# Substitutions in a minibinder for a bacterial DUF4259 protein

The target is a bacterial DUF4259 domain-containing protein: MGMWAYEPWDNDEAADWYGDLMDQTRLREAWLEGINQDPGDSPGVVRAAGALFVMLGRVYVWPITTFDEDLERAIAALSRVAECDEYKESPELIELVTKEIEELKSRRKNNSDNASPSIPASAKPWWKFW

The starting binder is: SEEEALLALFQLVIDLQLAQNPGITFDEIMRFLRILLELFQKLYSKEILDRVFEKAREYARRRIRARQ

The two are predicted to dock like this:
């Protein structure tokens, strides 16, 4: 909680706990099963898995050994969702998915160091203080 | 137990939603929890998922009320 100092995921003990929790719940197994589906068949499931990664796909929450690979999986899967027939009927859904894709792209290792030391607009204050 | 771990995961998601979006509504939280149910439906029985969802729903309600 931001109110009393740091986000719950901003320390090494929290990161170990998240890893244990993901193992105990089999979260990555469920997530891989969802994110790897064909969005032509199951766009809702694929979008759901992508949204989950938007929330949990962060350093110190998501296992570091698979983070970069899973980030690219999520980006690719959501990009395919944006091209699905279901989205032809809803400009609002396309806009939402596009924003999710751009958010995920901003989490790429910025190194090169591609060192883009500042994340431009996407680091904005929708992330309110608390 | 697996039910306890799953509930802890749902609670973590709720806490992250509140931290990331302080104005998030209860309905928005619940919409996302239904996403979690859908992802886990092949791995857990419906009975376990229903119990976890109901407990998570009560947790979310308490967290939203406490935000006042």
């Amino acid at each position: 909680m931001g109110m009393w100092a740091y986000e719950p995921w901003d320390n090494d003990e929290a990161a170990d706990w998240y890893g244990d929790l993901m193992d105990q719940t089999r979260l990555r197994e469920a997530w891989l099963e969802g994110i790897n589906q064909d969005p032509g068949d199951s766009p809702g499931v694929v979008r759901a898995a992508g949204a989950l990664f938007v929330m949990l796909g962060r350093v110190y929450v998501w296992p570091i050994t698979t983070f970069d690979e899973d980030l690219e999986r999520a980006i690719a899967a959501l990009s395919r969702v944006a091209e699905c027939d279901e989205y032809k009927e809803s400009p609002e859904l396309i806009e939402l998915v596009t924003k999710e894709i751009e958010e995920l792209k901003s989490r790429r290792k910025n190194n090169s160091d591609n060192a883009s030391p500042s994340i431009p607009a996407s680091a904005k204050p929708w992330w309110k203080f608390w | 137990s697996e039910e306890e771990a799953l509930l802890a995961l749902f609670q973590l998601v709720i806490d992250l939603q509140l931290a990331q979006n302080p104005g998030i509504t209860f309905d928005e939280i619940m919409r996302f929890l239904r996403i979690l149910l859908e992802l886990f439906q092949k791995l857990y029985s419906k009975e376990i998922l229903d119990r976890v969802f109901e407990k998570a729903r009560e947790y979310a309600r308490r967290r939203i009320r406490a935000r006042q």

All structures and binding outcomes here are computational estimates, and none has been measured.

## I35A

Would I35A, in the binder's second helix, help or hurt the interaction? It is predicted to help, and gives the new running best. Isoleucine rests against target A48, whereas alanine only grazes it, and the binder shifts position. The smaller side chain may allow a better fit, and alanine also suits a helix better than isoleucine does.

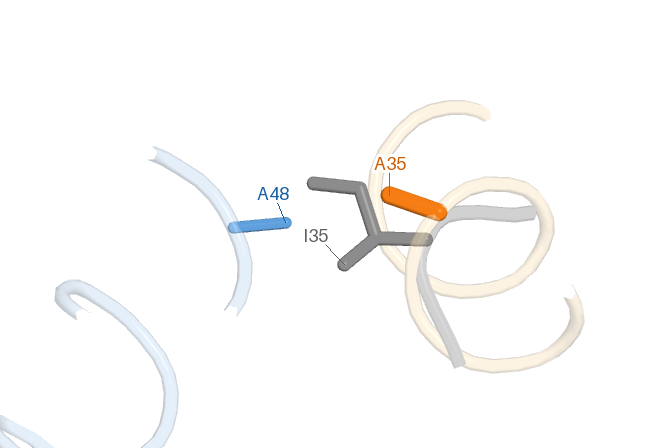
I35A beside target A48, with the old binder laid onto the new pose, the old side chain in gray, the new in orange and the target's residues in blue. Throughout, dashed lines are the polar contacts of just the one model drawn; the description keeps to bonds found in a majority of the models.

## L39M

Is L39M, one turn along, a help, a hindrance or neither? A help, by prediction, and it is carried forward. Leucine contacts target A49; methionine also reaches A30, G34 and A48, although binder V13 loses target M55. A flexible, unbranched chain probably settles well into the space these small residues leave.

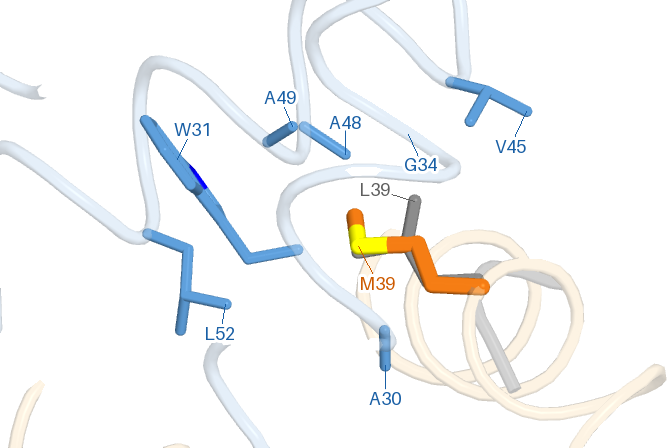
L39M among target A30, G34, A48 and A49.

## L12K and L43N

What do L12K and L43N together do to binding strength? Predicted strength falls sharply, so neither is kept. In the first helix, lysine retains leucine's contact with target Y18 and adds W17. In the second, asparagine only skims target R26, E29 and A30, where leucine sits snugly, and the binder moves. Both substitutions trade a hydrophobic side chain for a polar one, and either could be responsible.

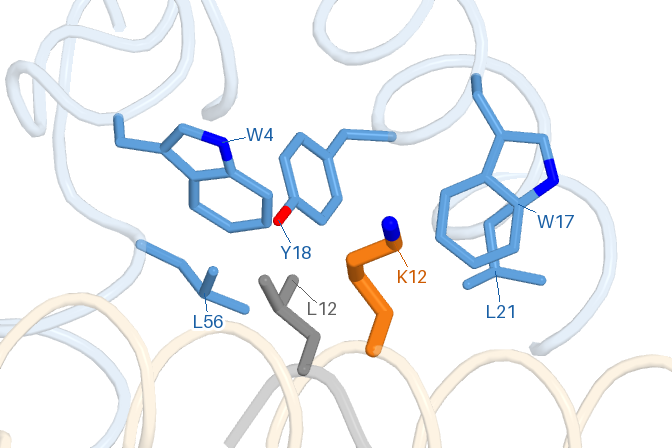
L12K near target W17, Y18 and L21.

## A35G

Does A35G help or hurt? It hurts in the model, and alanine stays. Both residues lie at the fringe of target G44 and A48, and glycine also brushes V45. Nearby, binder M39 exchanges target A48 for W31. Glycine's tendency to loosen a helix is a plausible cause.

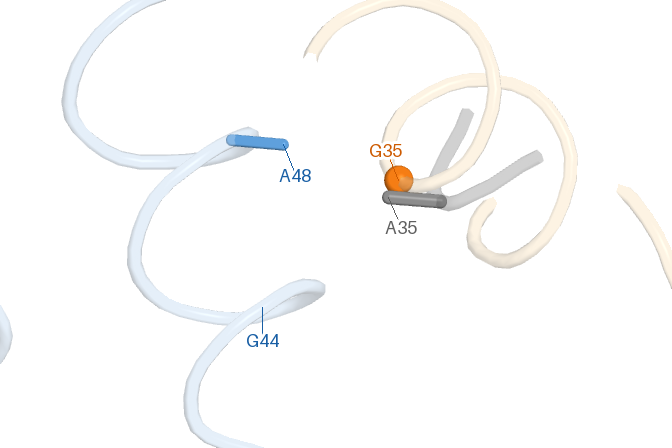
A35G opposite target G44 and A48.

## Q11E

What is your verdict on Q11E? It makes little predicted difference, and the running best stands. Neither glutamine nor glutamate makes a lasting target contact from this first-helix position, so the added charge presumably has little to act on.

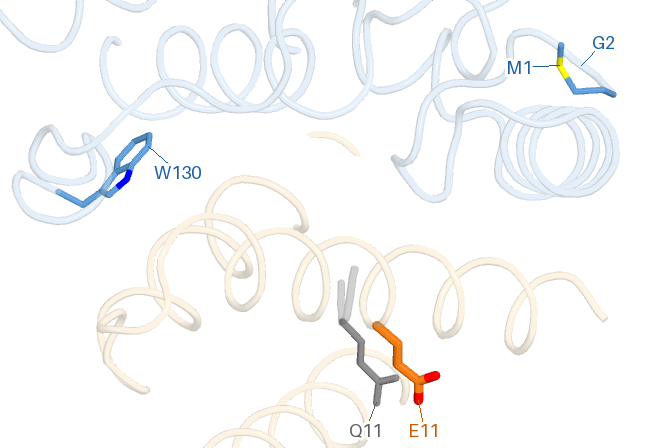
Q11E with target M1, G2 and W130.

## L9V

How does L9V affect binding strength? Computed strength decreases, so leucine remains. From the first helix, leucine lies against target L21, T25 and L27. Valine keeps the first two but loses L27, suggesting that this site needs reach as well as hydrophobicity.

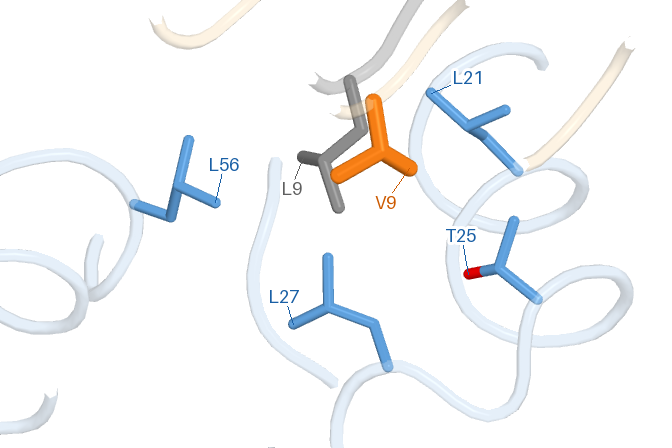
L9V facing target L21, T25 and L27.

## A5I and F40W

Would pairing A5I with F40W help or hurt? The pair is predicted to hurt and is dropped. Isoleucine adds target T25 to alanine's contact with Q24. Tryptophan keeps phenylalanine's contacts with target L27 and A30 and hydrogen-bonds to the T25 backbone, while binder Y44 loses its own bond to that backbone. The new bond may therefore be only an exchange, though the two substitutions' effects cannot be separated.

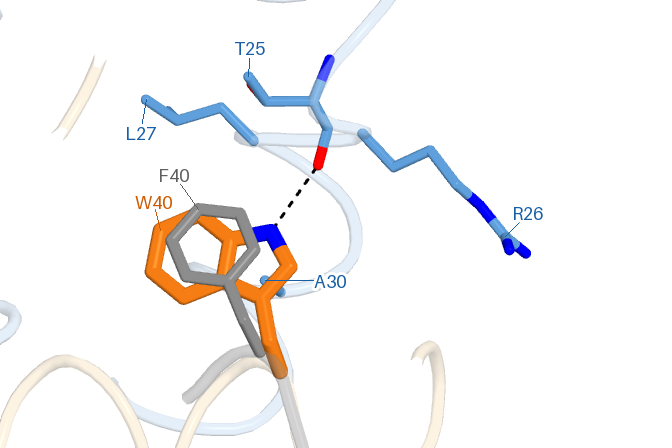
F40W beside target T25, L27 and A30.

## L12Y

Would you call L12Y a help, a hindrance or neither? A large hindrance, as modelled, and it is set aside. Tyrosine meets target Y18 as leucine does, adds a hydrogen bond to it and reaches L56. Yet the binder shifts, and its M39 loses target A48. Accommodating the larger, more polar ring may cost more than the bond returns.

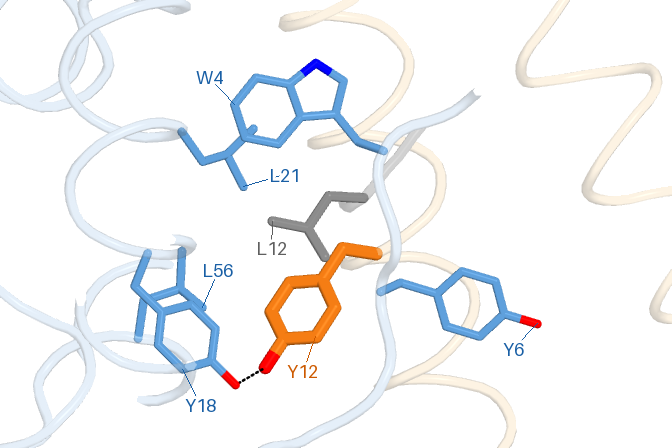
L12Y near target Y18, L21 and L56.

## E2K and A5H

What happens to binding strength with E2K and A5H? Predicted strength increases, and both join the running best. Near the start of the first helix, E2 grazes target Q24, while K2 has no stable partner. Histidine keeps alanine's contact with target Q24, adds L21 and hydrogen-bonds to D20. That makes histidine a tempting explanation, but this step does not separate it from the charge reversal.

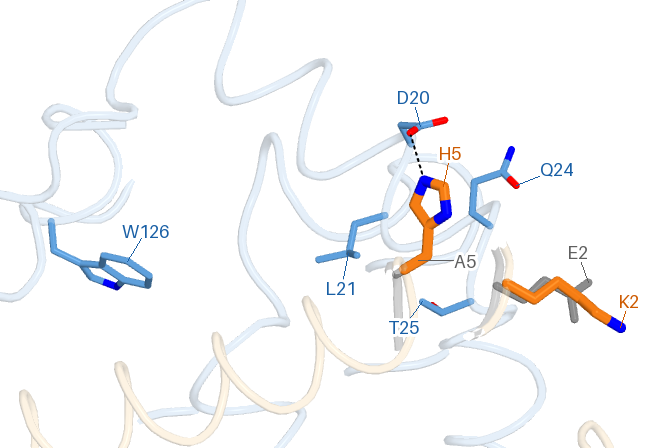
A5H and E2K with target D20, L21 and Q24.

## M39F

Will M39F help or hurt the interaction? It is expected to hurt badly, so methionine stays. Phenylalanine retains target A30, G34, A48 and A49 and adds L52, so the contacts alone do not explain the loss. A rigid ring may fit poorly where methionine can bend.

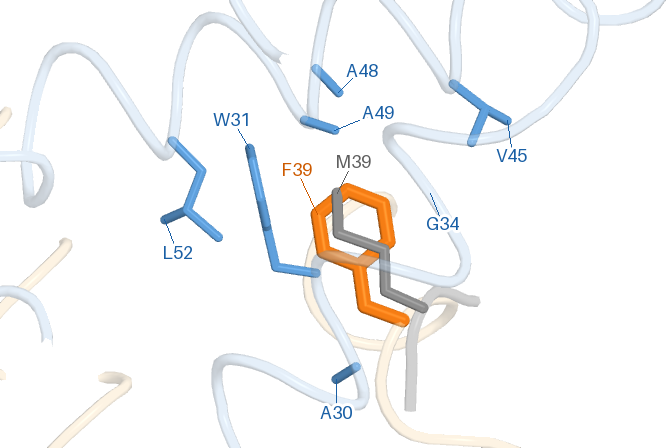
M39F among target A30, G34, A48, A49 and L52.

## M39V and L43W

How would you judge M39V combined with L43W? A major hindrance, by prediction, and neither is retained. Valine loses methionine's contacts with target G34 and A48 and gains L52, while tryptophan meets target R26, E29 and A30 as leucine does. The binder repositions, its F32 losing target A48 and A51. Valine's short reach, tryptophan's bulk or both could be at fault.

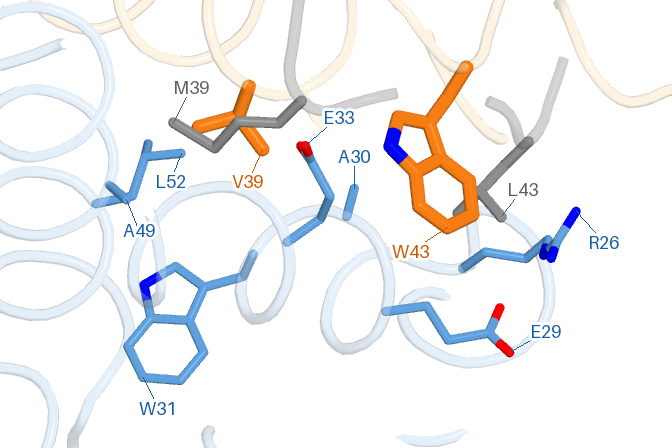
M39V and L43W with target R26, E29, A30, A49 and L52.

## M39I

What is the impact of M39I on binding strength? Modelled strength drops steeply, leaving the running best unchanged. Isoleucine holds target A30 and A49 but misses G34 and A48, and binder F40 loses target T25. Since both side chains are hydrophobic and similar in size, shape seems to matter here.

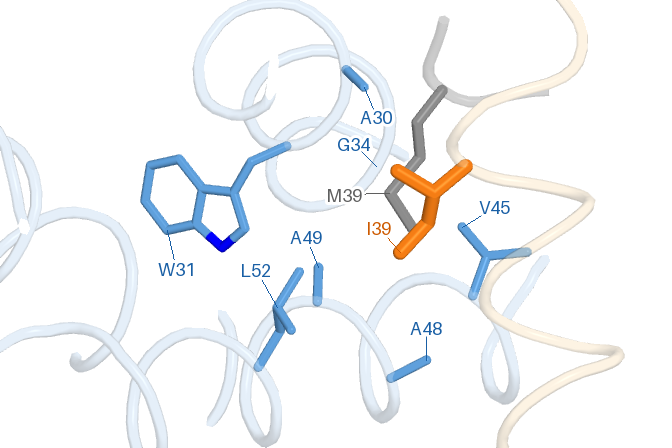
M39I facing target A30, G34, A48 and A49.

## A35L

Would A35L help or hurt? Neither, really, in the prediction, so alanine is kept. In the running best, alanine now touches target V45, and leucine adds G44 and A48 to no clear benefit. Helix preference fits this position better than size does: alanine and leucine favor helices, isoleucine less so, and glycine least.

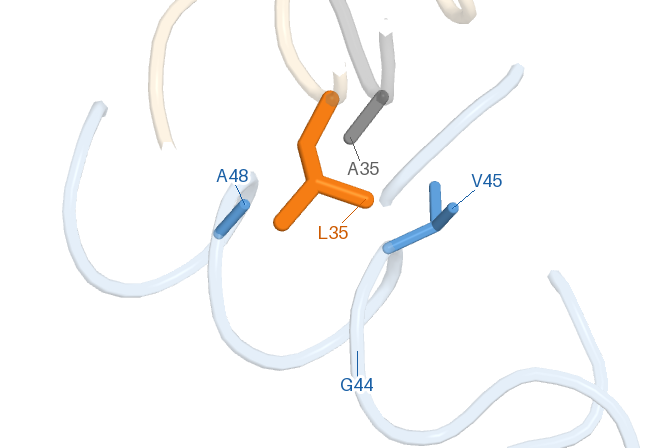
A35L opposite target G44, V45 and A48.

## H5S and L9W

Are H5S and L9W together a help, a hindrance or neither? A severe predicted hindrance, and both are discarded. Serine hydrogen-bonds to target Q24 but gives up histidine's bond to D20 and contact with L21. Tryptophan keeps leucine's partners, bonds to target T25 and spreads to Y18, M22, L56 and V61, while binder L6 and F40 lose target T25. Crowding by the ring, the loss of histidine or both may outweigh the gains.

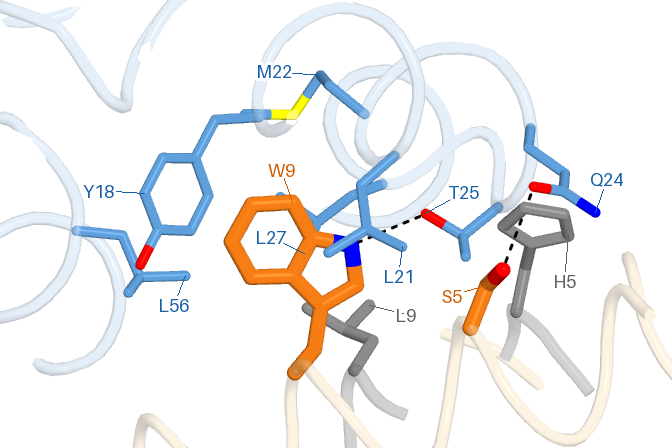
L9W and H5S with target Y18, L21, Q24, T25 and L27.

## F32L

How does binding strength respond to F32L? It falls greatly in the calculation, so phenylalanine remains. From the second helix, the ring spans target A48, A51, L52 and M55, while leucine reaches only A48. This hydrophobic patch appears to need a broad side chain to cover it.

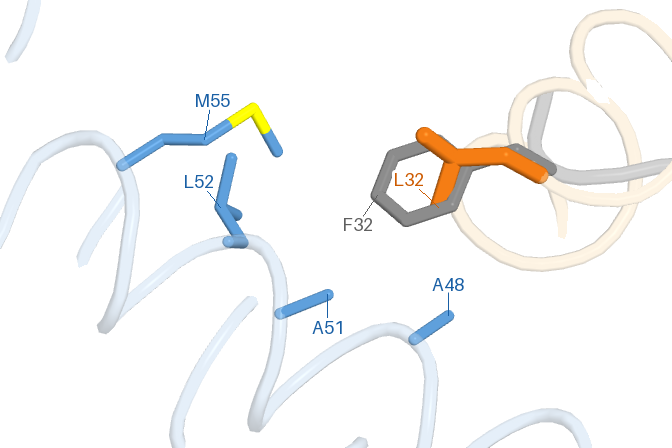
F32L against target A48, A51, L52 and M55.

## K42H

Does K42H help or hurt the interaction? Neither, as computed, and lysine stays. Histidine still leans on target E33 from the second helix but lacks lysine's salt bridge to it. That bridge seems to add little, as often happens when water competes for the charges.

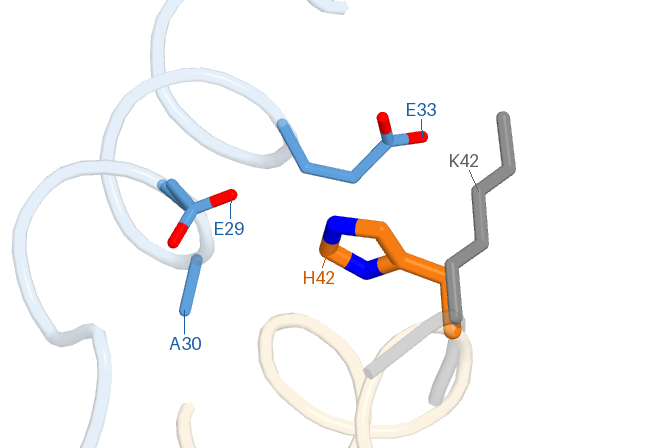
K42H near target E29, A30 and E33.

## L9S

What verdict would you give L9S? A large hindrance to predicted binding, and it is rejected. Leucine nestles against target L21, T25 and L27, but with serine the binder cannot be placed reliably, so there are no new contacts to interpret. A small polar side chain probably removes an important hydrophobic anchor, in line with valine's milder loss.

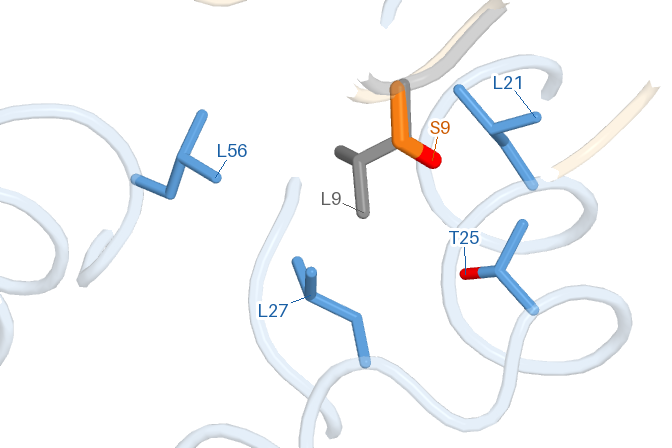
L9S with target L21, T25 and L27.

## M39R

What does M39R do to binding strength? Expected strength decreases sharply, and methionine is retained. Arginine keeps target A30 and picks up V45 but loses G34, A48 and A49, while binder K42 parts from target E33. Length and flexibility are apparently not enough when the chain brings a charge into a nonpolar site.

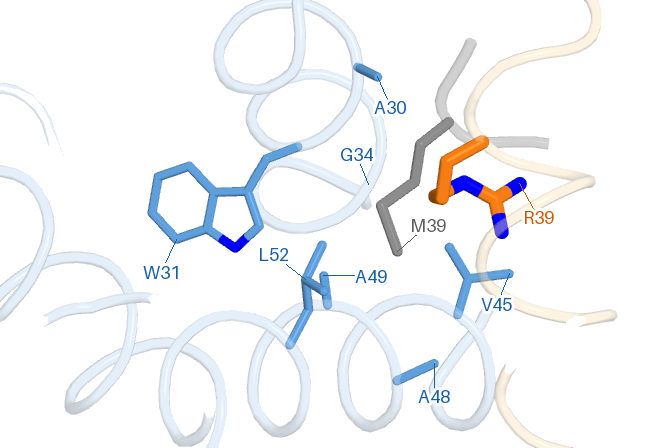
M39R among target A30, G34, V45, A48 and A49.

## L12F

Would L12F help or hurt? It is predicted to hurt, though less than tyrosine, and leucine stays. Phenylalanine keeps target Y18 and adds L56 and W126, but binder F32 loses target A51 and binder M39 loses target G34. With either ring, gains on the first helix seem to come at the expense of the second.

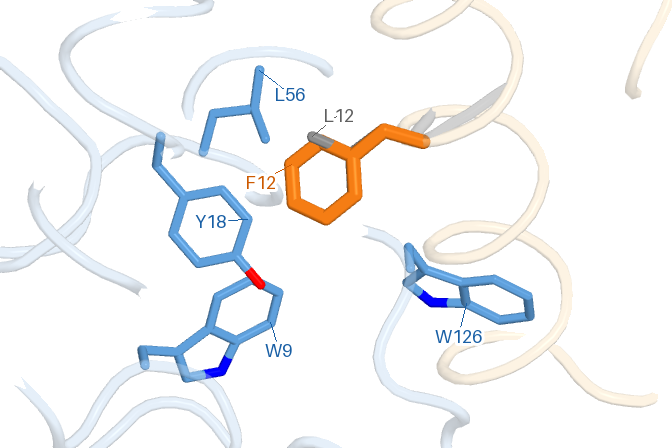
L12F near target Y18, L56 and W126, with the old binder laid onto the new pose.

## What this target wants from a binder

The best design overall carries E2K, A5H, I35A and L39M, and its predicted binding is far better than the start's: SKEEHLLALFQLVIDLQLAQNPGITFDEIMRFLRALLEMFQKLYSKEILDRVFEKAREYARRRIRARQ

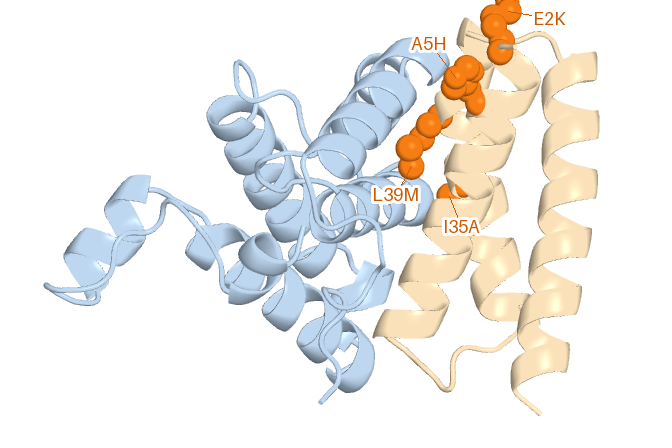
The final complex, with the target in pale blue, the binder in pale orange and side chains that differ from the start as orange spheres.

The predictions favor a hydrophobic interface of closely matched shapes. On the binder's first helix, they prefer L9 against target L21, T25 and L27, and L12 against target Y18. On the second, they prefer the broad ring of F32 over target A48, A51, L52 and M55, and the flexible, uncharged M39 among target A30, G34, A48 and A49.

Around that core, binder position 35 does best with a helix former, alanine or leucine. Binder H5, which bonds to target D20, is favored together with K2, while Q11E and K42H matter little.

The predictions argue against shortening binder L9 or F32, placing rings at position 12, using glycine at 35, or putting branched, aromatic or positively charged side chains at 39. Extra contacts are no guarantee of improvement, especially when they come with losses elsewhere.